The target is a GAF domain-containing protein from Balneolales.

Target sequence: MSKTEIQAGSKLLKHIRKIVKDVDKDRDQKLQLICQHLADKIDVFDWVGFYLVDPEAEDELVLGPYVGEETDHTRISFGEGVCGQAAETNETFVVQDVSEEDNYLACSIHVKAEIVVPVKKDGEFVAELDIDSHTKDSLTEGHQKMLEEVCDMISPLF

Starting minibinder sequence: NNFVSVEELFSLLLNFLETEDDDEGENLLFSFLEQYARQIGNPNAEESVVDFMDENFVDLFRKVLPADSEEVDEDAVEDFLAELIAYLAQ

Modelled complex:
């Protein structure tokens, strides 16, 4: 990354840290603000949302706060789609071209790339950050590193 | 003469970590790190500073700004600075 990109990433992480530490907001308000900030600052992040483990059914995800087009995928089973696969494996998935994925849940015809980053509390999967891009091959290693830190910062909220 | 001390680098690094939207302070940090690298004879000061920061700044945030703390972990900052200085001295 360039010096300018390092500085931009630093500002984003500092801002998200302020959101996380805001004593006047509950978890879902914080998650909503984080989604909005990521979508506002990174042009290729066209849909940004969280899927949360259902406390009543621990092998299922429920759509939480998000920014972007409405989706029919309000509930996803572990192993289902890229989101369900990330939940099952507890690993980050980066898909640069969704047309090449067998296990892809189509949310919109415009989605071309997807990254899914687990939120881990004490090593256990508790939620995930799901980001769609309308641009193929747009999700960089720098994006992944930054998003993994975001997910680490928010883990105490769970 | 613009000798940069380790204490000055520590203070600038703390400001970099604690202050949102301080472009002047961030540019000052990078300028002072580059000057320090030149002081100790690194022929590639600017590239070395950028390379180290690119590889390590996310991990720095993880270690020194724990989400459950109101303050920066200054011992972790000292450790990071020591690693950075060792890298620049190569």
């Amino acid at each position: 990354m360039s010096k300018t990109e390092i500085q931009a990433g630093s500002k984003l992480l500092k801002h998200i840290r302020k959101i996380v530490k805001d004593v006047d907001k509950d978890r879902d308000q914080k998650l909503q603000l984080i989604c909005q900030h990521l979508a506002d600052k990174i042009d290729v992040f066209d849909w940004v949302g969280f899927y949360l483990v259902d406390p009543e059914a621990e092998d299922e995800l429920v759509l939480g706060p998000y920014v972007g087009e409405e989706t029919d995928h309000t509930r996803i089973s572990f192993g289902e789609g890229v989101c369900g696969q990330a939940a099952e494996t507890n690993e980050t998935f980066v898909v640069q071209d969704v047309s090449e994925e067998d296990n892809y849940l189509a949310c919109s015809i415009h989605v071309k790339a997807e990254i899914v980053v687990p939120v881990k509390k004490d090593g256990e999967f508790v939620a995930e950050l799901d980001i769609d891009s309308h641009t193929k091959d747009s999700l960089t290693e720098g994006h992944q590193k930054m998003l993994e830190e975001v997910c680490d910062m928010i883990s105490p909220l769970f | 003469n613009n000798f940069v001390s380790v204490e000055e680098l520590f203070s600038l690094l703390l400001n970099f970590l604690e202050t949102e939207d301080d472009d002047e302070g961030e540019n000052l940090l990078f300028s002072f790190l580059e000057q320090y690298a030149r002081q100790i004879g690194n022929p590639n000061a600017e590239e070395s500073v950028v390379d180290f920061m690119d590889e390590n700044f996310v991990d720095l945030f993880r270690k020194v700004l724990p989400a459950d703390s109101e303050e920066v972990d200054e011992d972790a900052v000292e450790d990071f600075l020591a690693e950075l200085i060792a890298y620049l001295a190569q």

All structures and binding effects described here are computational predictions, not experimental measurements.

When introduced into the starting binder, D54S is predicted to improve binding. In helix 3, D54 hydrogen-bonds to the backbone of target M1 and packs against target M1 and I6. Serine keeps both interactions with M1 but gives up I6. Binder F30 now reaches target I6, binder E55 forms a salt bridge with target K145, and binder R62 packs against target E149, suggesting that a smaller, neutral residue lets the surrounding interface settle. This variant becomes the baseline.

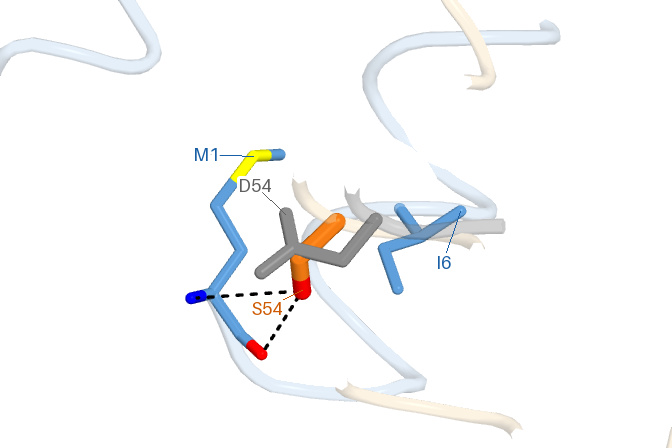
Binder mutation D54S, with the old side chain in gray, the new one in orange, and target M1 and I6 in blue. The close-ups each come from a single predicted structure, whose polar contacts are dashed; the description keeps to bonds found in a majority of the models.

Following N27E/E70D, the modelled complex is about as stable as the baseline. Binder position 27, in helix 2, trades a hydrogen bond with target Q7 for a salt bridge with target K3. In the binder's loop, E70 only grazes target R17 and K21, whereas D70 pairs with K21. Exposed salt bridges often yield little because water already solvates both charges, which may apply here. Neither mutation is kept.

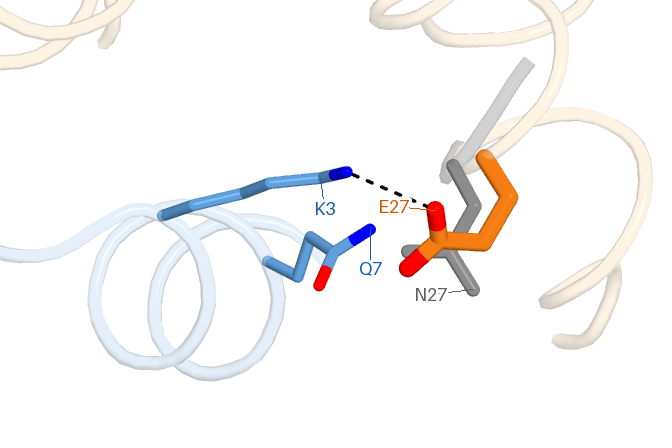
Binder mutation N27E with target K3 and Q7.

F30Q/F57Y weakens predicted affinity. In helix 2, F30 lies against target K3 and I6, while glutamine retains only K3. In helix 3, Y57 covers the same target residues as F57: M1, I6, G9 and S10. The backbone hydrogen bond from binder P66 to target R17 also disappears. Reduced hydrophobic cover on I6 is a plausible cause, although this variant does not separate the mutations. The baseline is unchanged.

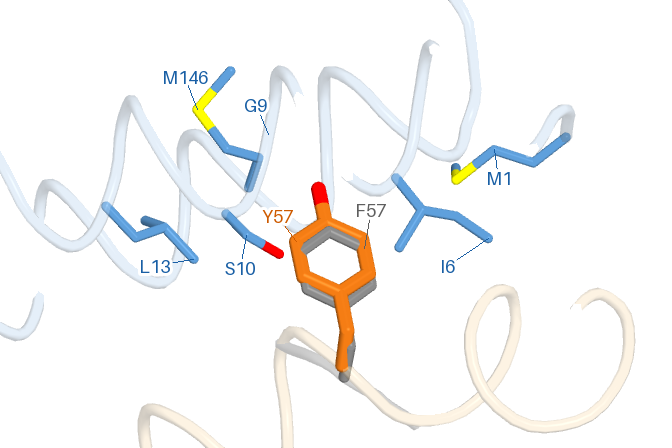
Binder mutation F57Y with target M1, I6, G9, S10, L13 and M146.

When introduced into the baseline, F57Y/E70D improves computed binding. The tyrosine ring rests on target I6, G9 and S10, without the M1 contact in this model, and binder D70 again forms a salt bridge with target K21. An aromatic ring suits the shallow surface left by glycine and serine, and an acid complements lysine, but neither mutation can be credited alone. The result points to F30Q as the liability in the preceding variant. Both mutations join D54S in the baseline.

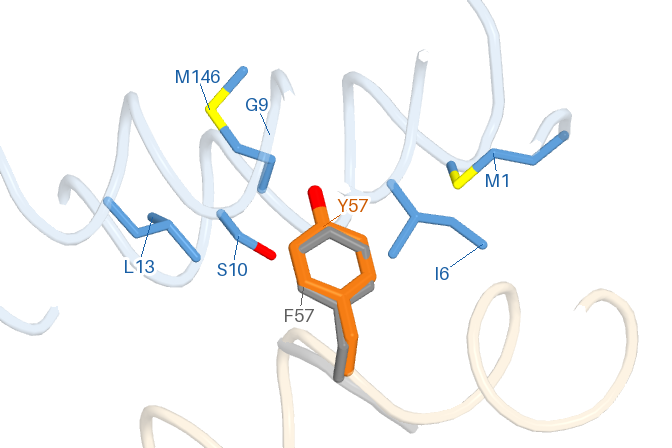
Binder mutation F57Y, shown beside target M1, I6, G9, S10, L13 and M146.

Following L17F/Y57L, the complex is predicted to be less stable. Binder position 17, in helix 1, only brushes target K14 with either side chain. At binder position 57, leucine loses target G9 and scarcely reaches target I6 and S10, while binder V58 loses target M146. New contacts from binder E26 and F30 to target Q7 do not compensate. Leucine probably cannot cover the surface that a flat ring does, and the variant is set aside.

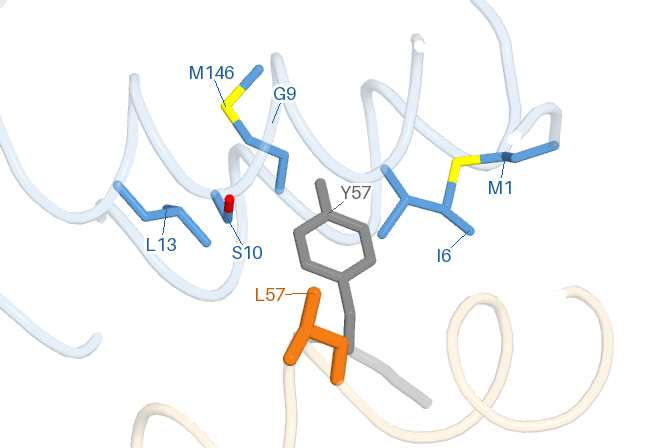
Binder mutation Y57L with target M1, I6, G9, S10, L13 and M146.

D23S/E34R greatly weakens predicted affinity. In the baseline, these helix 2 acids form salt bridges, D23 with target K11 and E34 with target K3. The variant removes one charge and reverses the other, which would be expected to suit this lysine-rich surface poorly. It cannot be placed reliably on the target, so its contacts are unknown, and it is not retained.

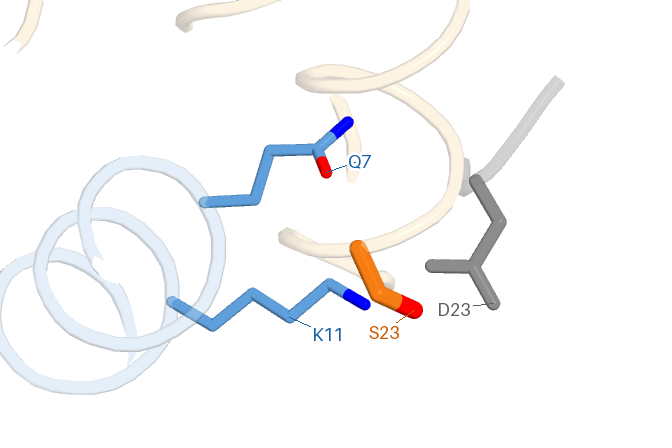
Binder mutation D23S, with the variant superimposed on the baseline pose, beside target Q7 and K11.

When introduced into the baseline, N27D/Y57F is predicted to impair binding. Binder D27 preserves the hydrogen bond to target Q7, and binder F57 keeps target I6, G9 and S10 while adding M1. Binder A67 also gains a backbone hydrogen bond to target K21. These contacts do not explain the decline. The baseline keeps N27 and Y57.

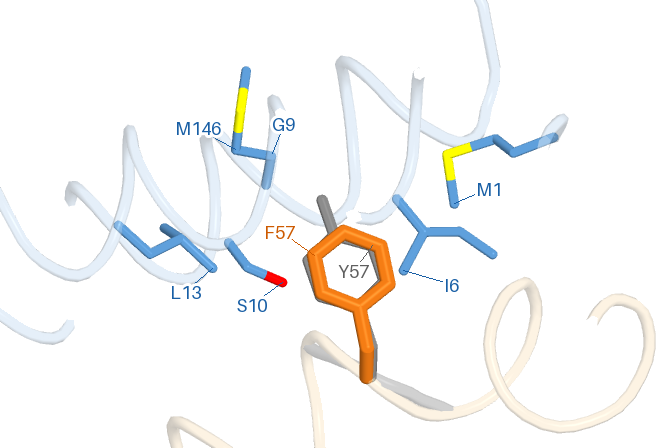
Binder mutation Y57F with target M1, I6, G9, S10, L13 and M146.

Following V50H, the modelled complex is far less stable. In helix 3, V50 sits against target S2, whereas histidine contacts target K3. Binder M53 loses its packing on target I6, and binder S54 loses its hydrogen bond to the backbone of target M1. Binder S54 and A67 gain contacts with target I6 and K21, respectively, but the larger, more polar ring appears to disturb the fit around the target's N-terminus. V50 is retained.

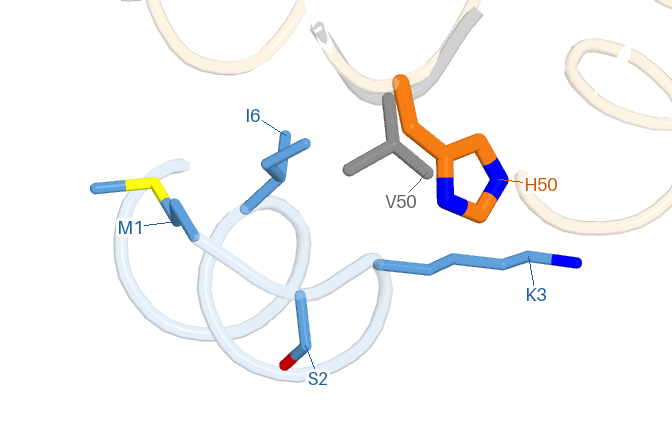
Binder mutation V50H with target M1, S2, K3 and I6.

L17V/A67M improves predicted affinity. Binder V17, like leucine, makes only marginal contact with target K14. In the binder's loop, A67 hardly reaches target R17 and K21, whereas methionine lies across target R17, V20, K21 and M153 and makes a backbone hydrogen bond to K21. Binder E26 also gains a salt bridge with target K11, and binder V58 gains packing on target L13. The long, flexible methionine covering a nonpolar patch is a plausible explanation, though its effect is not isolated. Both mutations enter the baseline.

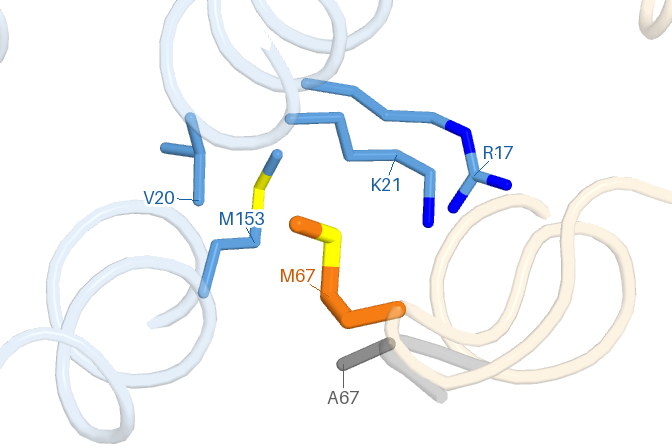
Binder mutation A67M with target R17, V20, K21 and M153.

When introduced into this baseline, F30G severely impairs computed binding. The ring's packing on target K3 and I6 is gone, and glycine makes no consistent contact. Binder F61 shifts from target S10 toward R17, E149 and M153, and binder S69 loses its backbone hydrogen bond to target K21. Together with the F30Q variant, this suggests that the ring anchors helix 2; glycine may also destabilize the helix itself. F30 stays.

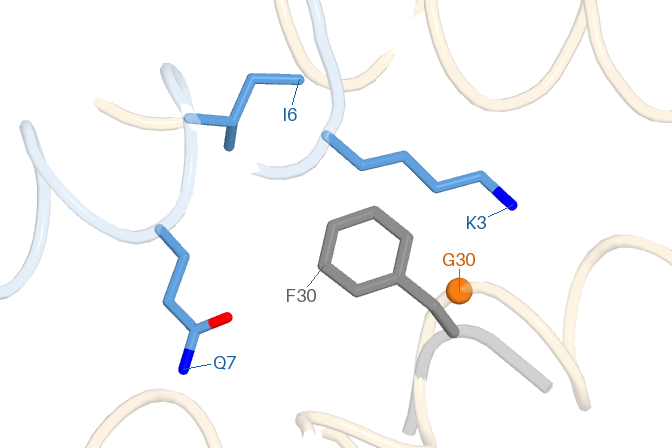
Binder mutation F30G with target K3, I6 and Q7.

Following F16Q/R62Y, the complex is predicted to be much less stable. In helix 1, Q16 keeps the backbone hydrogen bond to target K14 but loses the packing on target S10. In helix 3, Y62 still touches target E149 but cannot replace arginine's salt bridges with target E149 and D152. Binder E26 also loses its salt bridges to target K11 and K14, and binder M53 leaves target I6. Lost packing and lost charge pairing may both contribute, and the variant is discarded.

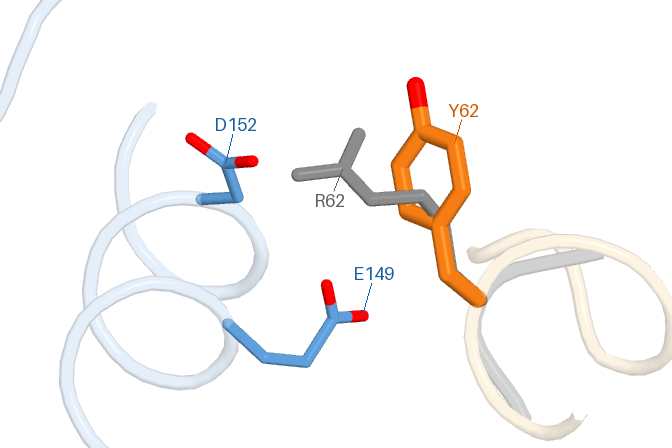
Binder mutation R62Y with target E149 and D152.

D21E/E55P weakens expected affinity. Binder loop residue D21 only skims target K11, and glutamate finds no lasting contact. In helix 3, P55 retains the backbone hydrogen bond to target K145 but loses the salt bridge, and binder M53 loses target I6. The missing charge, or strain from proline within a helix, could account for the result. Neither mutation is carried forward.

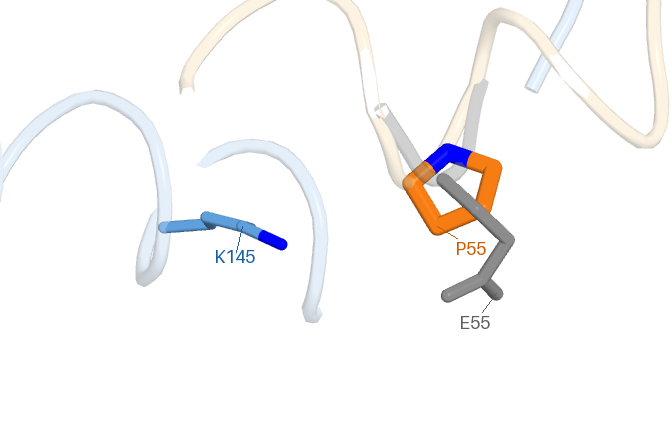
Binder mutation E55P with target K145.

When introduced into the baseline, M67V/S69E has essentially no effect on predicted binding. Binder V67 stops packing against target R17 and K21 but keeps target V20 and M153, along with the backbone hydrogen bond to K21. Binder E69 makes the same backbone hydrogen bonds to target R17 and K21 as serine, while binder E55 loses its backbone bond to target K145. Reaching V20 and M153 may therefore be sufficient at binder position 67. The baseline stands.

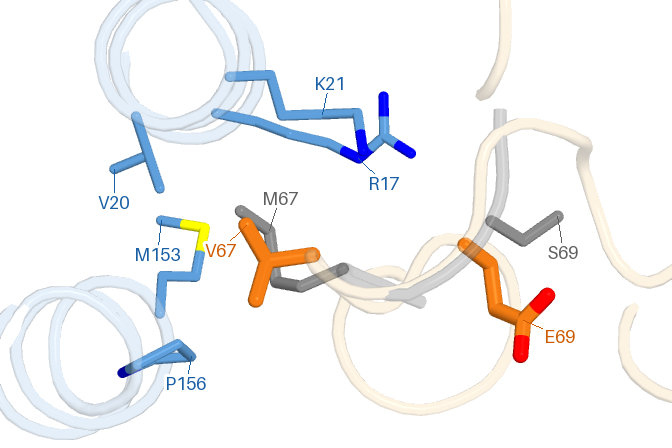
Binder mutations M67V/S69E with target R17, V20, K21, M153 and P156.

Following V17Q/D23K, the modelled complex is less stable. Binder position 17 remains at the fringe of target K14. At binder position 23, the salt bridge with target K11 gives way to two nearby positive charges, and binder F61 moves from target S10 toward R17, E149 and M153. Lost charge complementarity is the likelier cause, consistent with D23S/E34R. The variant is not kept.

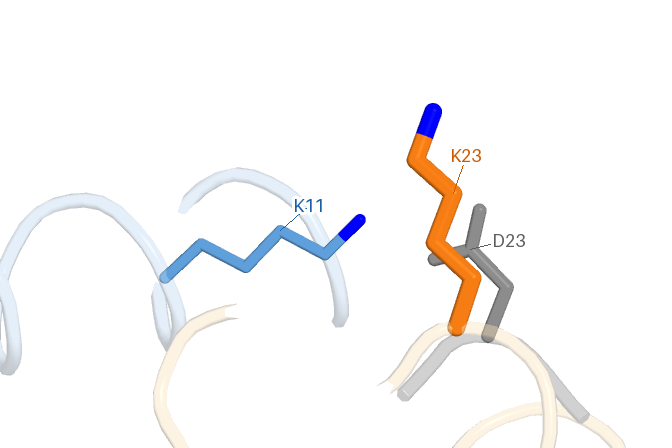
Binder mutation D23K with target K11.

E20R/S69D sharply weakens predicted affinity. Binder loop residue E20 hydrogen-bonds to target H15 and both packs against and forms a salt bridge with target K18; arginine loses all of this and merely grazes target K14. Binder D69 keeps the backbone hydrogen bond to target R17 but not to K21. The salt bridge between binder E26 and target K11 is reduced to packing, and binder E55 loses its backbone bond to target K145. Charge reversal beside a basic helix probably contributes, and the baseline is unchanged.

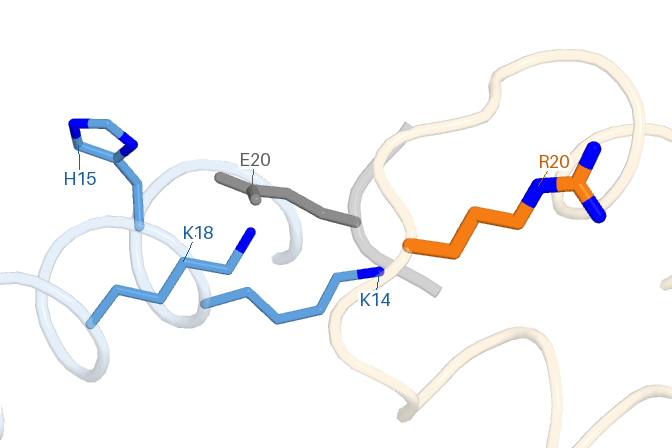
Binder mutation E20R with target K14, H15 and K18.

When introduced into the baseline, V50I/L65Y impairs computed binding. Binder V50 contacts target K3 in this baseline, and isoleucine adds target I6. In the binder's loop, Y65 still lies against target R17, but that arginine loses its hydrogen bonds to the backbone of binder residues 65 and 66 and its packing with binder M67. Binder E55 also loses its backbone bond to target K145. The bulkier tyrosine may displace the loop, although a cost from V50I is not excluded. Neither mutation is retained.

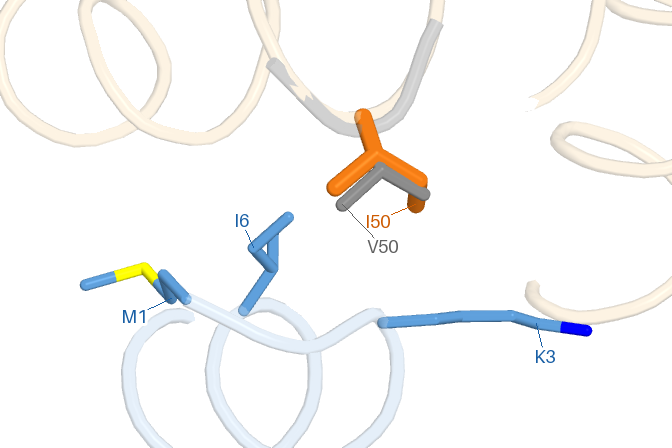
Binder mutation V50I with target M1, K3 and I6.

Following E26D, the complex is predicted to be about equally stable. In helix 2, E26 hydrogen-bonds to and packs against target Q7 and forms salt bridges with target K11 and K14. The shorter aspartate keeps only the packing on Q7. Those polar contacts seem to add little, or a nearby negative charge may suffice. The baseline keeps E26.

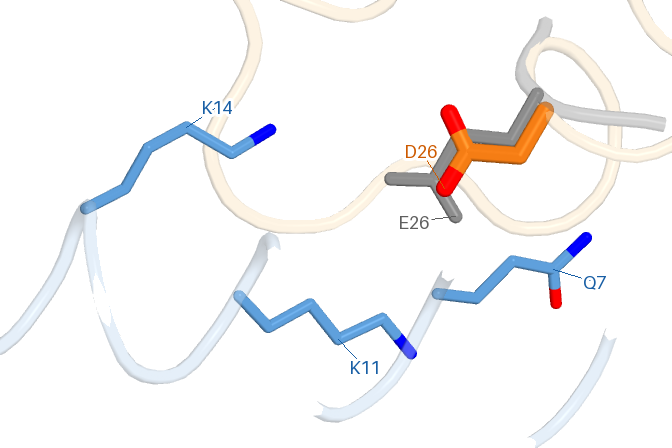
Binder mutation E26D with target Q7, K11 and K14.

The best design overall is L17V/D54S/F57Y/A67M/E70D. It is predicted to bind far better than the starting binder, and its interface is modelled with confidence.

Final sequence: NNFVSVEELFSLLLNFVETEDDDEGENLLFSFLEQYARQIGNPNAEESVVDFMSENYVDLFRKVLPMDSDEVDEDAVEDFLAELIAYLAQ

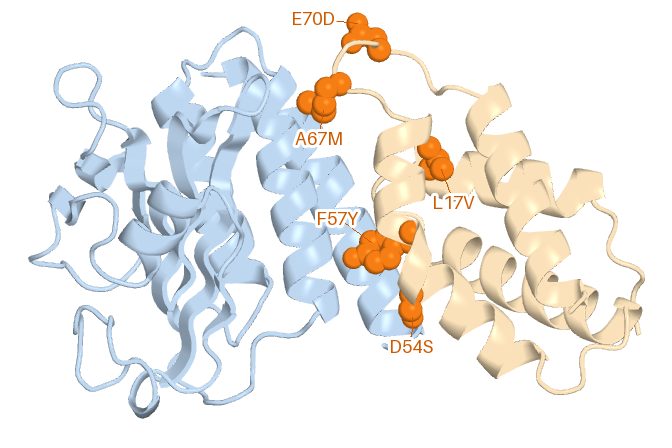
The final complex, with the target in pale blue, the binder in pale orange, and side chains that differ from the start as orange spheres.

The predictions favor a binder that combines hydrophobic packing along the target's N-terminal helix with matching charges. Aromatic rings suit binder position 30, against target K3 and I6, and position 57, where tyrosine covers target M1, I6, G9 and S10. Binder F16, M53, V58 and F61 extend this surface, although the last three are not varied. Near the target's N-terminus, single mutations favor serine over aspartate at binder position 54 and valine over histidine at 50.

Acids are favored at binder positions 20, 23, 34, 55 and 70, facing target K18, K11, K3, K145 and K21, respectively, with arginine at 62 facing target E149 and D152. The binder loop spanning 65 to 69 does best with its backbone bonded to target R17 and K21 and with methionine or valine at 67 reaching target V20 and M153. These preferences are inferred from paired mutations, whereas a single mutation shows that binder position 26 accepts either acid. The predictions disfavor removing the interface rings or reversing the paired charges and, less certainly, placing proline at binder position 55 or a bulky ring at 65.